# Reshaping a Nanobody Interface on an Rrf2 Family Regulator

The target is an Rrf2 family transcriptional regulator from Haloarculaceae.

Target sequence: MSSIELTPSQKTILQELINLYRESESAVKGEDIASKVDRNPGTIRNQMQSLKALQLVEGVPGPKGGYKPTATAYDTL

Starting nanobody, numbered sequentially along its chain: DVQLQESGGGLVQAGGSLRLSCAASGSLSNFNVLGWWRQAPGKEREFVARISKSGRTLLADSVKGRFTISIDSAENTLALQMNRLKPEDTAVYYCFAVNDNVYWGQGTQVTVSS

Structures and binding outcomes alike were computed, not measured.

## The tip of CDR3 and its neighbours

The first round took the starting nanobody as the reference and tested D100N + V102R, both in CDR3. D100 made a backbone hydrogen bond to target Q47. V102 packed against target Q49, S50 and A53, and its backbone bonded to S50. The predicted change in binding was a large decrease, so the reference stayed as it was. The model could not place either new residue reliably, which leaves the new contacts unknown. A likely reason is that arginine, long and charged, suits a spot filled by a small nonpolar valine poorly.

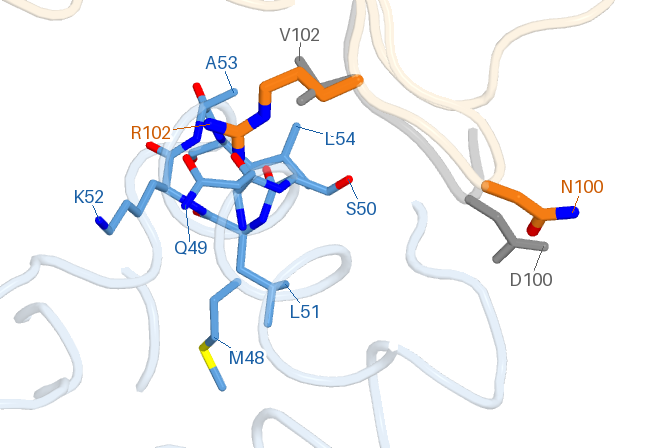
D100N + V102R laid onto the reference's pose, with old side chains in gray, new ones in orange and target residues, including Q49, S50 and A53, in blue. The close-ups each come from a single predicted structure, whose polar contacts are dashed; a bond that most other predictions lack is treated as absent in the text.

The second round tested N32Y + L58F. N32, in CDR1, lightly touched target E5 and T7, while L58, in CDR2, grazed target T72. With both mutations the binder was predicted to bind the target far more weakly, and the reference was kept. Y32 did pack against E5 and T7, and R50 gained a hydrogen bond to target Q55. F58 made only slight contact with Q55, however, and three contacts disappeared: V33 with target I4, R50 with L54, and R56 with S3. The larger aromatic side chains may have disturbed their neighbours, costing more than they added.

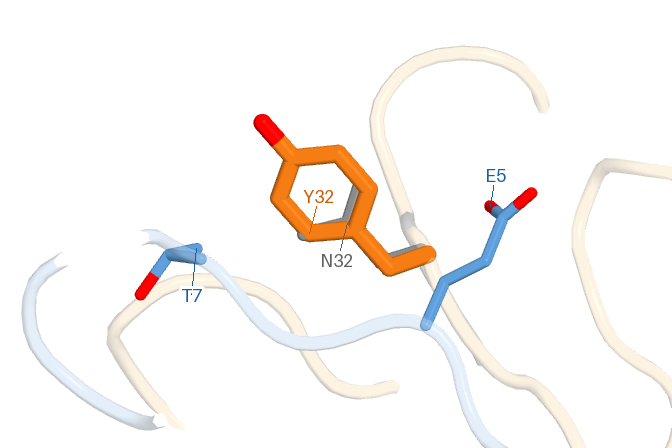
N32Y beside target residues E5 and T7.

The third round paired N32Y with V98I. N32 was again the light neighbour of target E5 and T7, and V98, in CDR3, packed against target L54. The computed verdict was a heavy loss, with no change of reference. Neither new side chain could be placed with confidence. Isoleucine is nonpolar like valine, only slightly larger, so the bulk of Y32 is the easier suspect, but the pair was not separated.

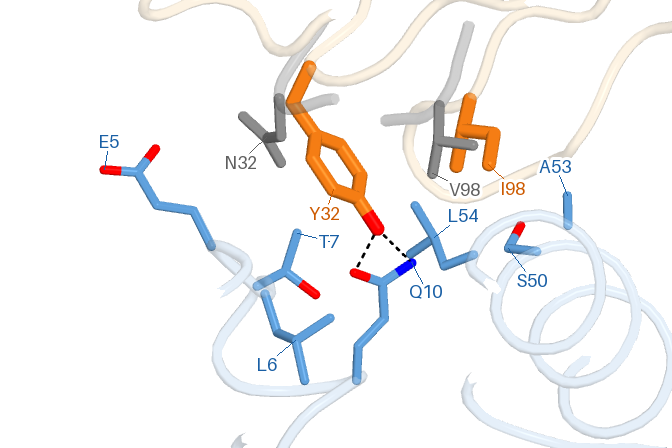
V98I + N32Y near target residues E5, T7, Q10 and L54.

## Where CDR1 and CDR2 meet the target

The next round tested V33A + K53E. V33, in CDR1, packed against target I4 and L54; K53, in CDR2, only brushed E5. This pair appeared, in the model, to leave binding to the target about where it was, and the reference did not change. A33 kept slight contact with I4 and L54, while E53 had no steady contact. Elsewhere, N32 gained hydrogen bonds to the backbone of target E5 and to Q10, and S52 packed against I4. The D100 backbone bond to Q47 and the N101 bond to target N46 were lost. These gains and losses may have roughly cancelled.

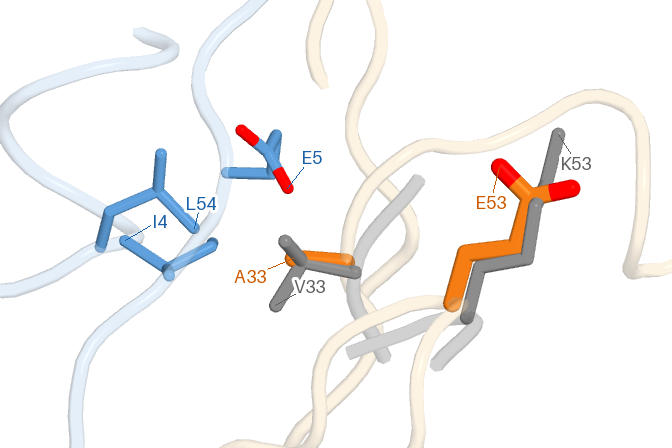
V33A + K53E near target residues I4, E5 and L54.

The following round stayed in CDR2 with S54A + L58N. S54 lightly touched target E5, and L58 did the same to T72. Put simply, the pair was predicted to make the binder stick to the target more tightly, and it became the new reference. A54 still only grazed E5, and N58 had no steady contact. The larger changes were elsewhere: W37 packed against target Q55, R50 exchanged its contacts with L54 for a hydrogen bond to Q55, and D100 gave up its backbone bond to Q47 while packing against T7. The improvement may owe something to charged R50 finding a polar partner, since the mutated residues themselves touch little.

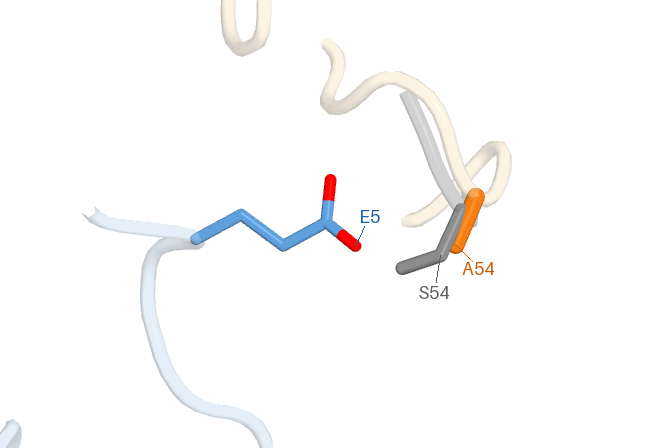
S54A beside target residue E5.

V33T + R56S came next. In the reference, V33 packed against target I4 and L54, and R56 made slight contact with S2 and S3. Carrying both mutations, the binder was predicted to form a stronger interaction than the reference, and it took over that role. T33 packed against L54 alone, and S56 only grazed S3. The listed contacts shrank rather than grew, so they do not explain the gain.

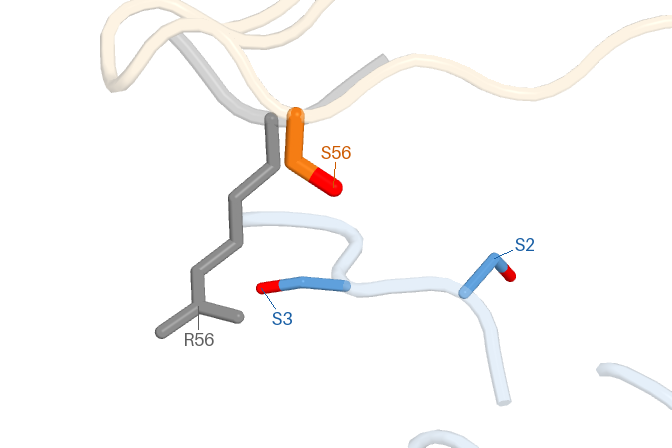
R56S beside target residues S2 and S3.

The next round, A54S + N58L, restored the starting residues at two CDR2 positions within the newer reference. There, A54 had no steady target contact, while N58 packed against target S2. The predicted change was a decrease, plain but not drastic, and the reference stood. S54 remained without steady contact, and L58 merely grazed T72. R50 returned to L54, losing its bond to Q55; W37 lost its packing on Q55; N101 gained a bond to N46. One plausible factor is that nonpolar leucine is a poorer match than asparagine for polar S2.

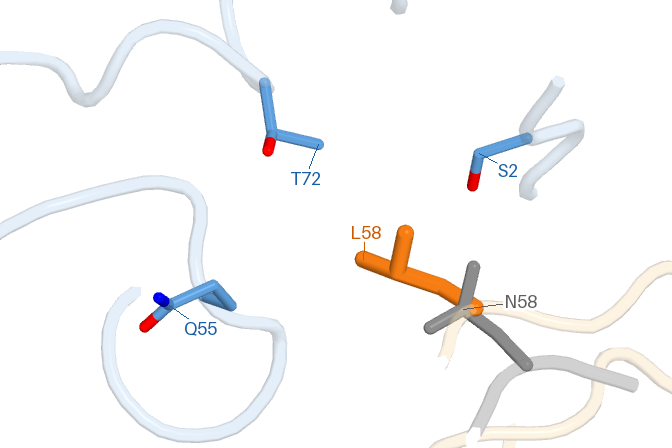
N58L near target residues S2, Q55 and T72.

## CDR1 and CDR3 side by side

N32G + F96N removed two side chains' worth of packing: N32 lay against target E5, and F96, in CDR3, against A53. The binder was predicted to bind about as strongly as before, and the reference was retained. G32 and N96 kept only slight contact with the same residues. T33 gained a hydrogen bond to the backbone of target E5, and R50 both bonded to and packed against S3. In exchange, W37 lost its bond to the backbone of A53, W104 its packing there, and V102 its backbone bond to S50. New polar contacts near S3 and E5 may have offset the losses around A53.

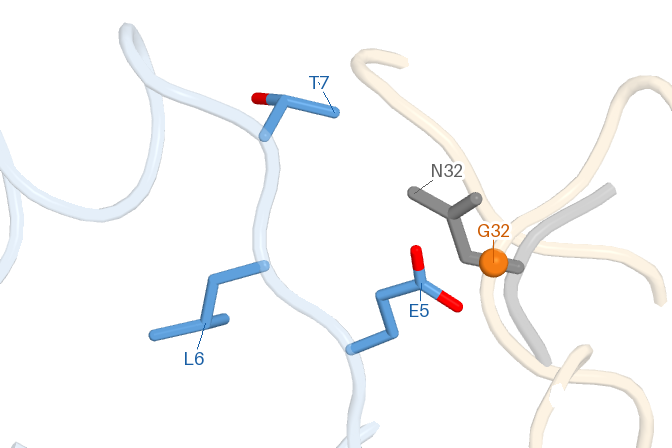
N32G near target residues E5, L6 and T7.

The next round tested S56G + D100H. S56 barely met target S3. D100 bonded to and packed against T7, and its backbone bonded to S50. The computed verdict was a gain, and this design became the reference. G56 lay lightly against target M1, S2 and S3; H100 kept the packing on T7, with its backbone now bonded to Q47. T33 again bonded to the backbone of E5, and R50 bonded to and packed against S3. Those last contacts had also appeared in the previous round without any predicted gain, so they cannot be the whole explanation.

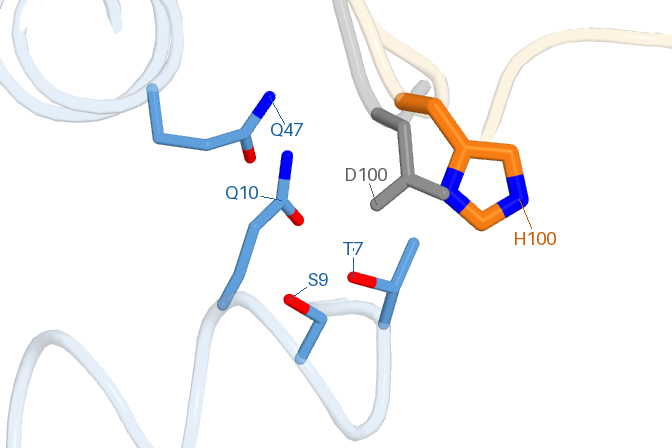
D100H near target residues T7, Q10 and Q47.

T33I + V102H followed. T33 now bonded to the backbone of target E5 and packed against L54; V102 packed against Q49 and S50, with its backbone bonded to S50. In the model, the pair appeared to impair binding severely, and the reference held. Neither replacement had a dependable position. Isoleucine's side chain cannot form hydrogen bonds, so T33's link to E5 could not have been preserved, which may be part of the cost.

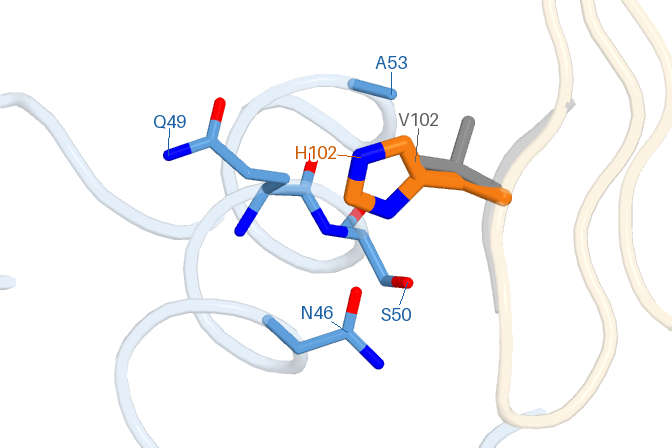
V102H laid onto the reference's pose, near target residues Q49, S50 and A53.

## Position 52 and its surroundings

S52T + N58Y returned to CDR2. S52 bonded to the backbone of target S2 and packed against S3 and I4, while N58 lightly touched S3 and Q55. Put simply, the mutations were predicted to make the binder stick far less tightly, and the reference was unchanged. T52 only grazed S3, and Y58 only Q55. T33 lost its bond to E5, A54 its packing on target M1, and N101 its bond to N46. Threonine can still form hydrogen bonds, so its extra bulk may be what fits badly.

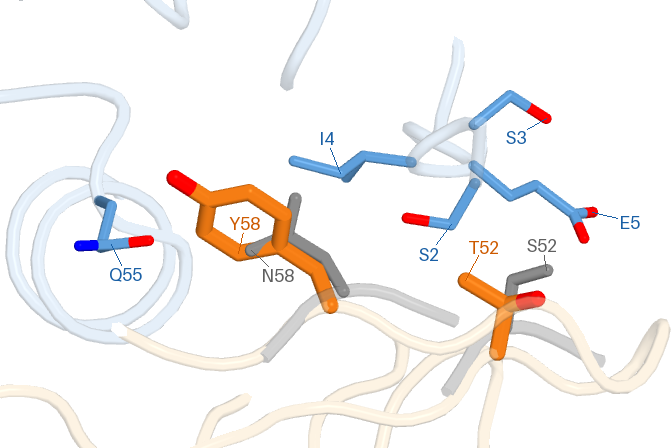
S52T + N58Y near target residues S2, S3, I4 and Q55.

S52Q + N58A tried the same two positions, starting from the same contacts. The resulting interaction was predicted to be far weaker than the reference's, which remained in place. Q52 packed against I4 but lost the bond to S2, and A58 had no steady contact. The T33 bond to E5 and both R50 contacts with S3 also vanished. Glutamine is polar but considerably longer than serine, so size again seems a likely problem.

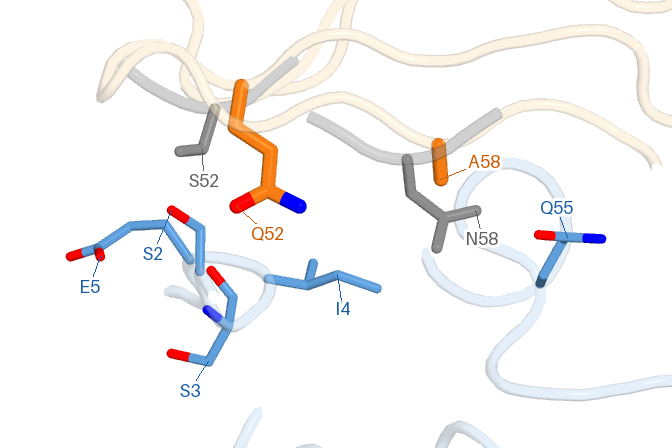
S52Q + N58A near target residues S2, S3, I4 and Q55.

S52H + N101D combined position 52 with CDR3, where N101 bonded to target N46. The predicted change in binding was a large decrease, leaving the reference as it was. H52 packed against I4 without the bond to S2, and D101 made only light contact with N46, Q47 and S50. H100 gained a backbone bond to Q10, plus a side-chain bond to and packing on Q47, but T33 lost E5 and R50 lost S3. Histidine is also much bulkier than serine, which may have contributed.

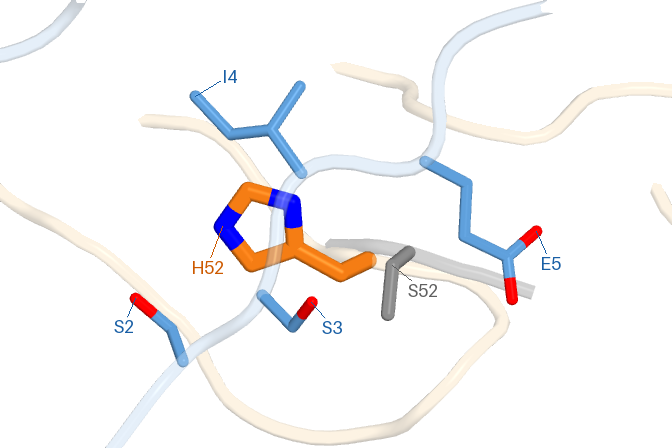
S52H near target residues S2, S3 and I4.

## Around the three loops again

N32G + T57K set a mutation in CDR1 beside one in CDR2. N32 packed against target E5, and T57 lightly touched S3. The binder was predicted to bind about as strongly as before, and the reference stayed. G32 grazed E5, and K57 grazed S3. Neither side chain seems to carry much of the interface, which would fit the small effect.

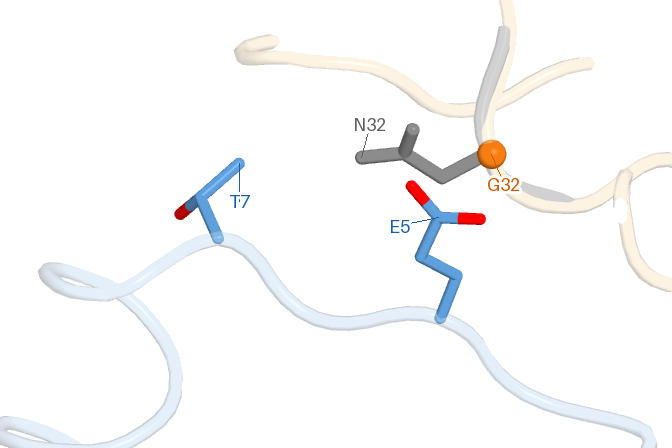
N32G near target residues E5 and T7.

I51F + F96I swapped nonpolar residues. I51, in CDR2, barely met target S3, and F96 packed against A53. The computed verdict was a heavy loss, and the reference was kept. No trustworthy placement emerged for either residue. Because F96N had been tolerated in an earlier reference, the added bulk of F51 is a reasonable suspect, though an unproven one.

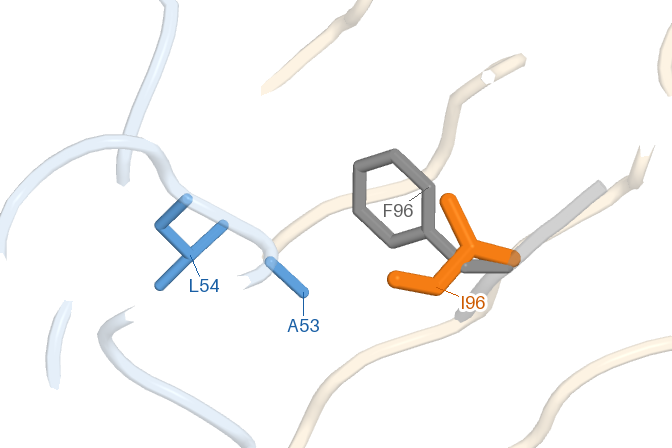
F96I laid onto the reference's pose, near target residues A53 and L54.

N32R + T33V changed neighbouring CDR1 residues. N32 packed against E5; T33 bonded to the backbone of E5 and packed against L54. Together the mutations appeared, in the model, to impair binding severely, so the reference remained. R32 packed against T7 instead, and V33 kept L54 but not the bond to E5. R50 lost its contacts with S3, and S52 its bond to S2, while H100 gained a backbone bond to S50. Valine's inability to form a side-chain hydrogen bond may explain part of the loss.

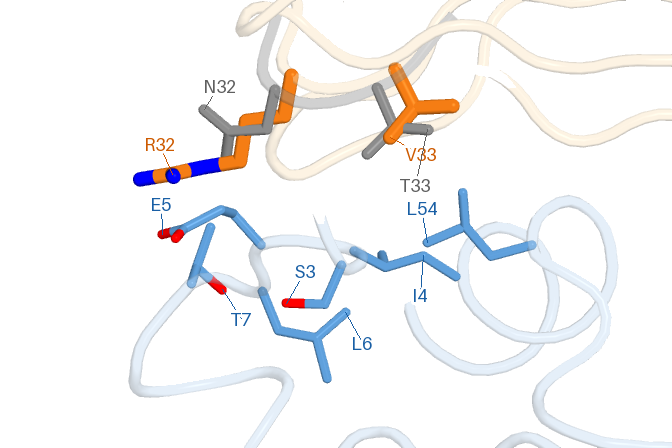
T33V + N32R near target residues E5, T7 and L54.

N32Y + V102Y placed tyrosines in CDR1 and CDR3. N32 packed against E5, and V102 against Q49 and S50, with its backbone bond to S50. Put simply, the binder was predicted to stick to the target far less tightly, and the reference stood. The model settled on no reliable position for either tyrosine. Both are much larger than the residues they replaced, a probable source of trouble.

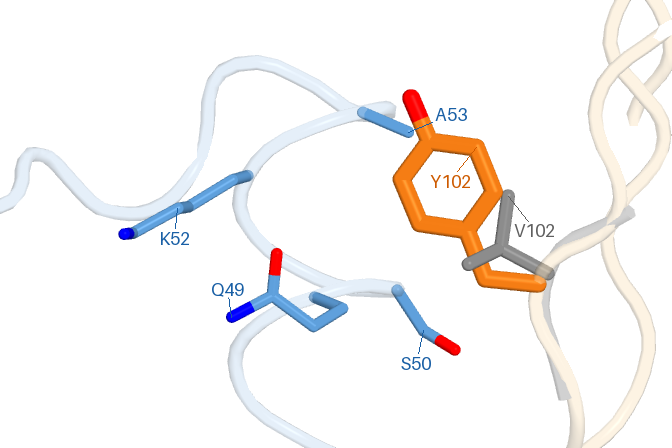
V102Y laid onto the reference's pose, near target residues Q49, S50 and A53.

## The resulting interface

The overall best was the design that introduced S56G + D100H. Relative to the starting nanobody it carries V33T, S54A, R56G, L58N and D100H, and it was predicted to bind far more strongly.

Final nanobody: DVQLQESGGGLVQAGGSLRLSCAASGSLSNFNTLGWWRQAPGKEREFVARISKAGGTNLADSVKGRFTISIDSAENTLALQMNRLKPEDTAVYYCFAVNHNVYWGQGTQVTVSS

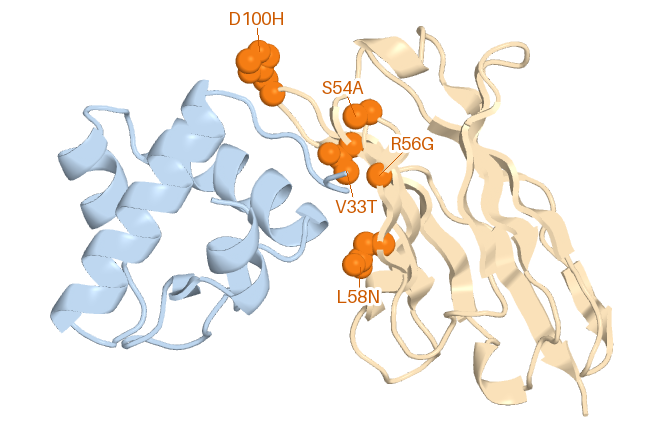
The whole final complex, with the target in pale blue, the binder in pale orange and the side chains that differ from the start as orange spheres.

## What this target wants from a binder

The predictions favor a small serine at position 52, bonded to the backbone of target S2. Threonine, glutamine and histidine all fared far worse there, though always alongside another mutation. They also favor a compact, nonpolar valine at 102, against Q49 and S50; arginine, histidine and tyrosine all failed in the model, again only in pairs.

At 33, threonine can both bond to the backbone of E5 and pack on L54. Isoleucine and valine were predicted to be much worse in the later reference, with partners that may share the blame. At 32, asparagine or glycine is favored, while tyrosine and arginine are best avoided.

Asparagine at 58, alanine at 54, glycine at 56 and histidine at 100 belong to the best design, but their separate contributions are unresolved. R50, reaching S3 and Q55, and the framework residues W37, F47 and W104, around A53 and Q55, were never mutated; keeping them is prudent rather than tested. F96 is uncertain, since one replacement was tolerated and another came with a heavy predicted loss. Overall, the predictions favor small, well-matched side chains in these tight spots over added bulk.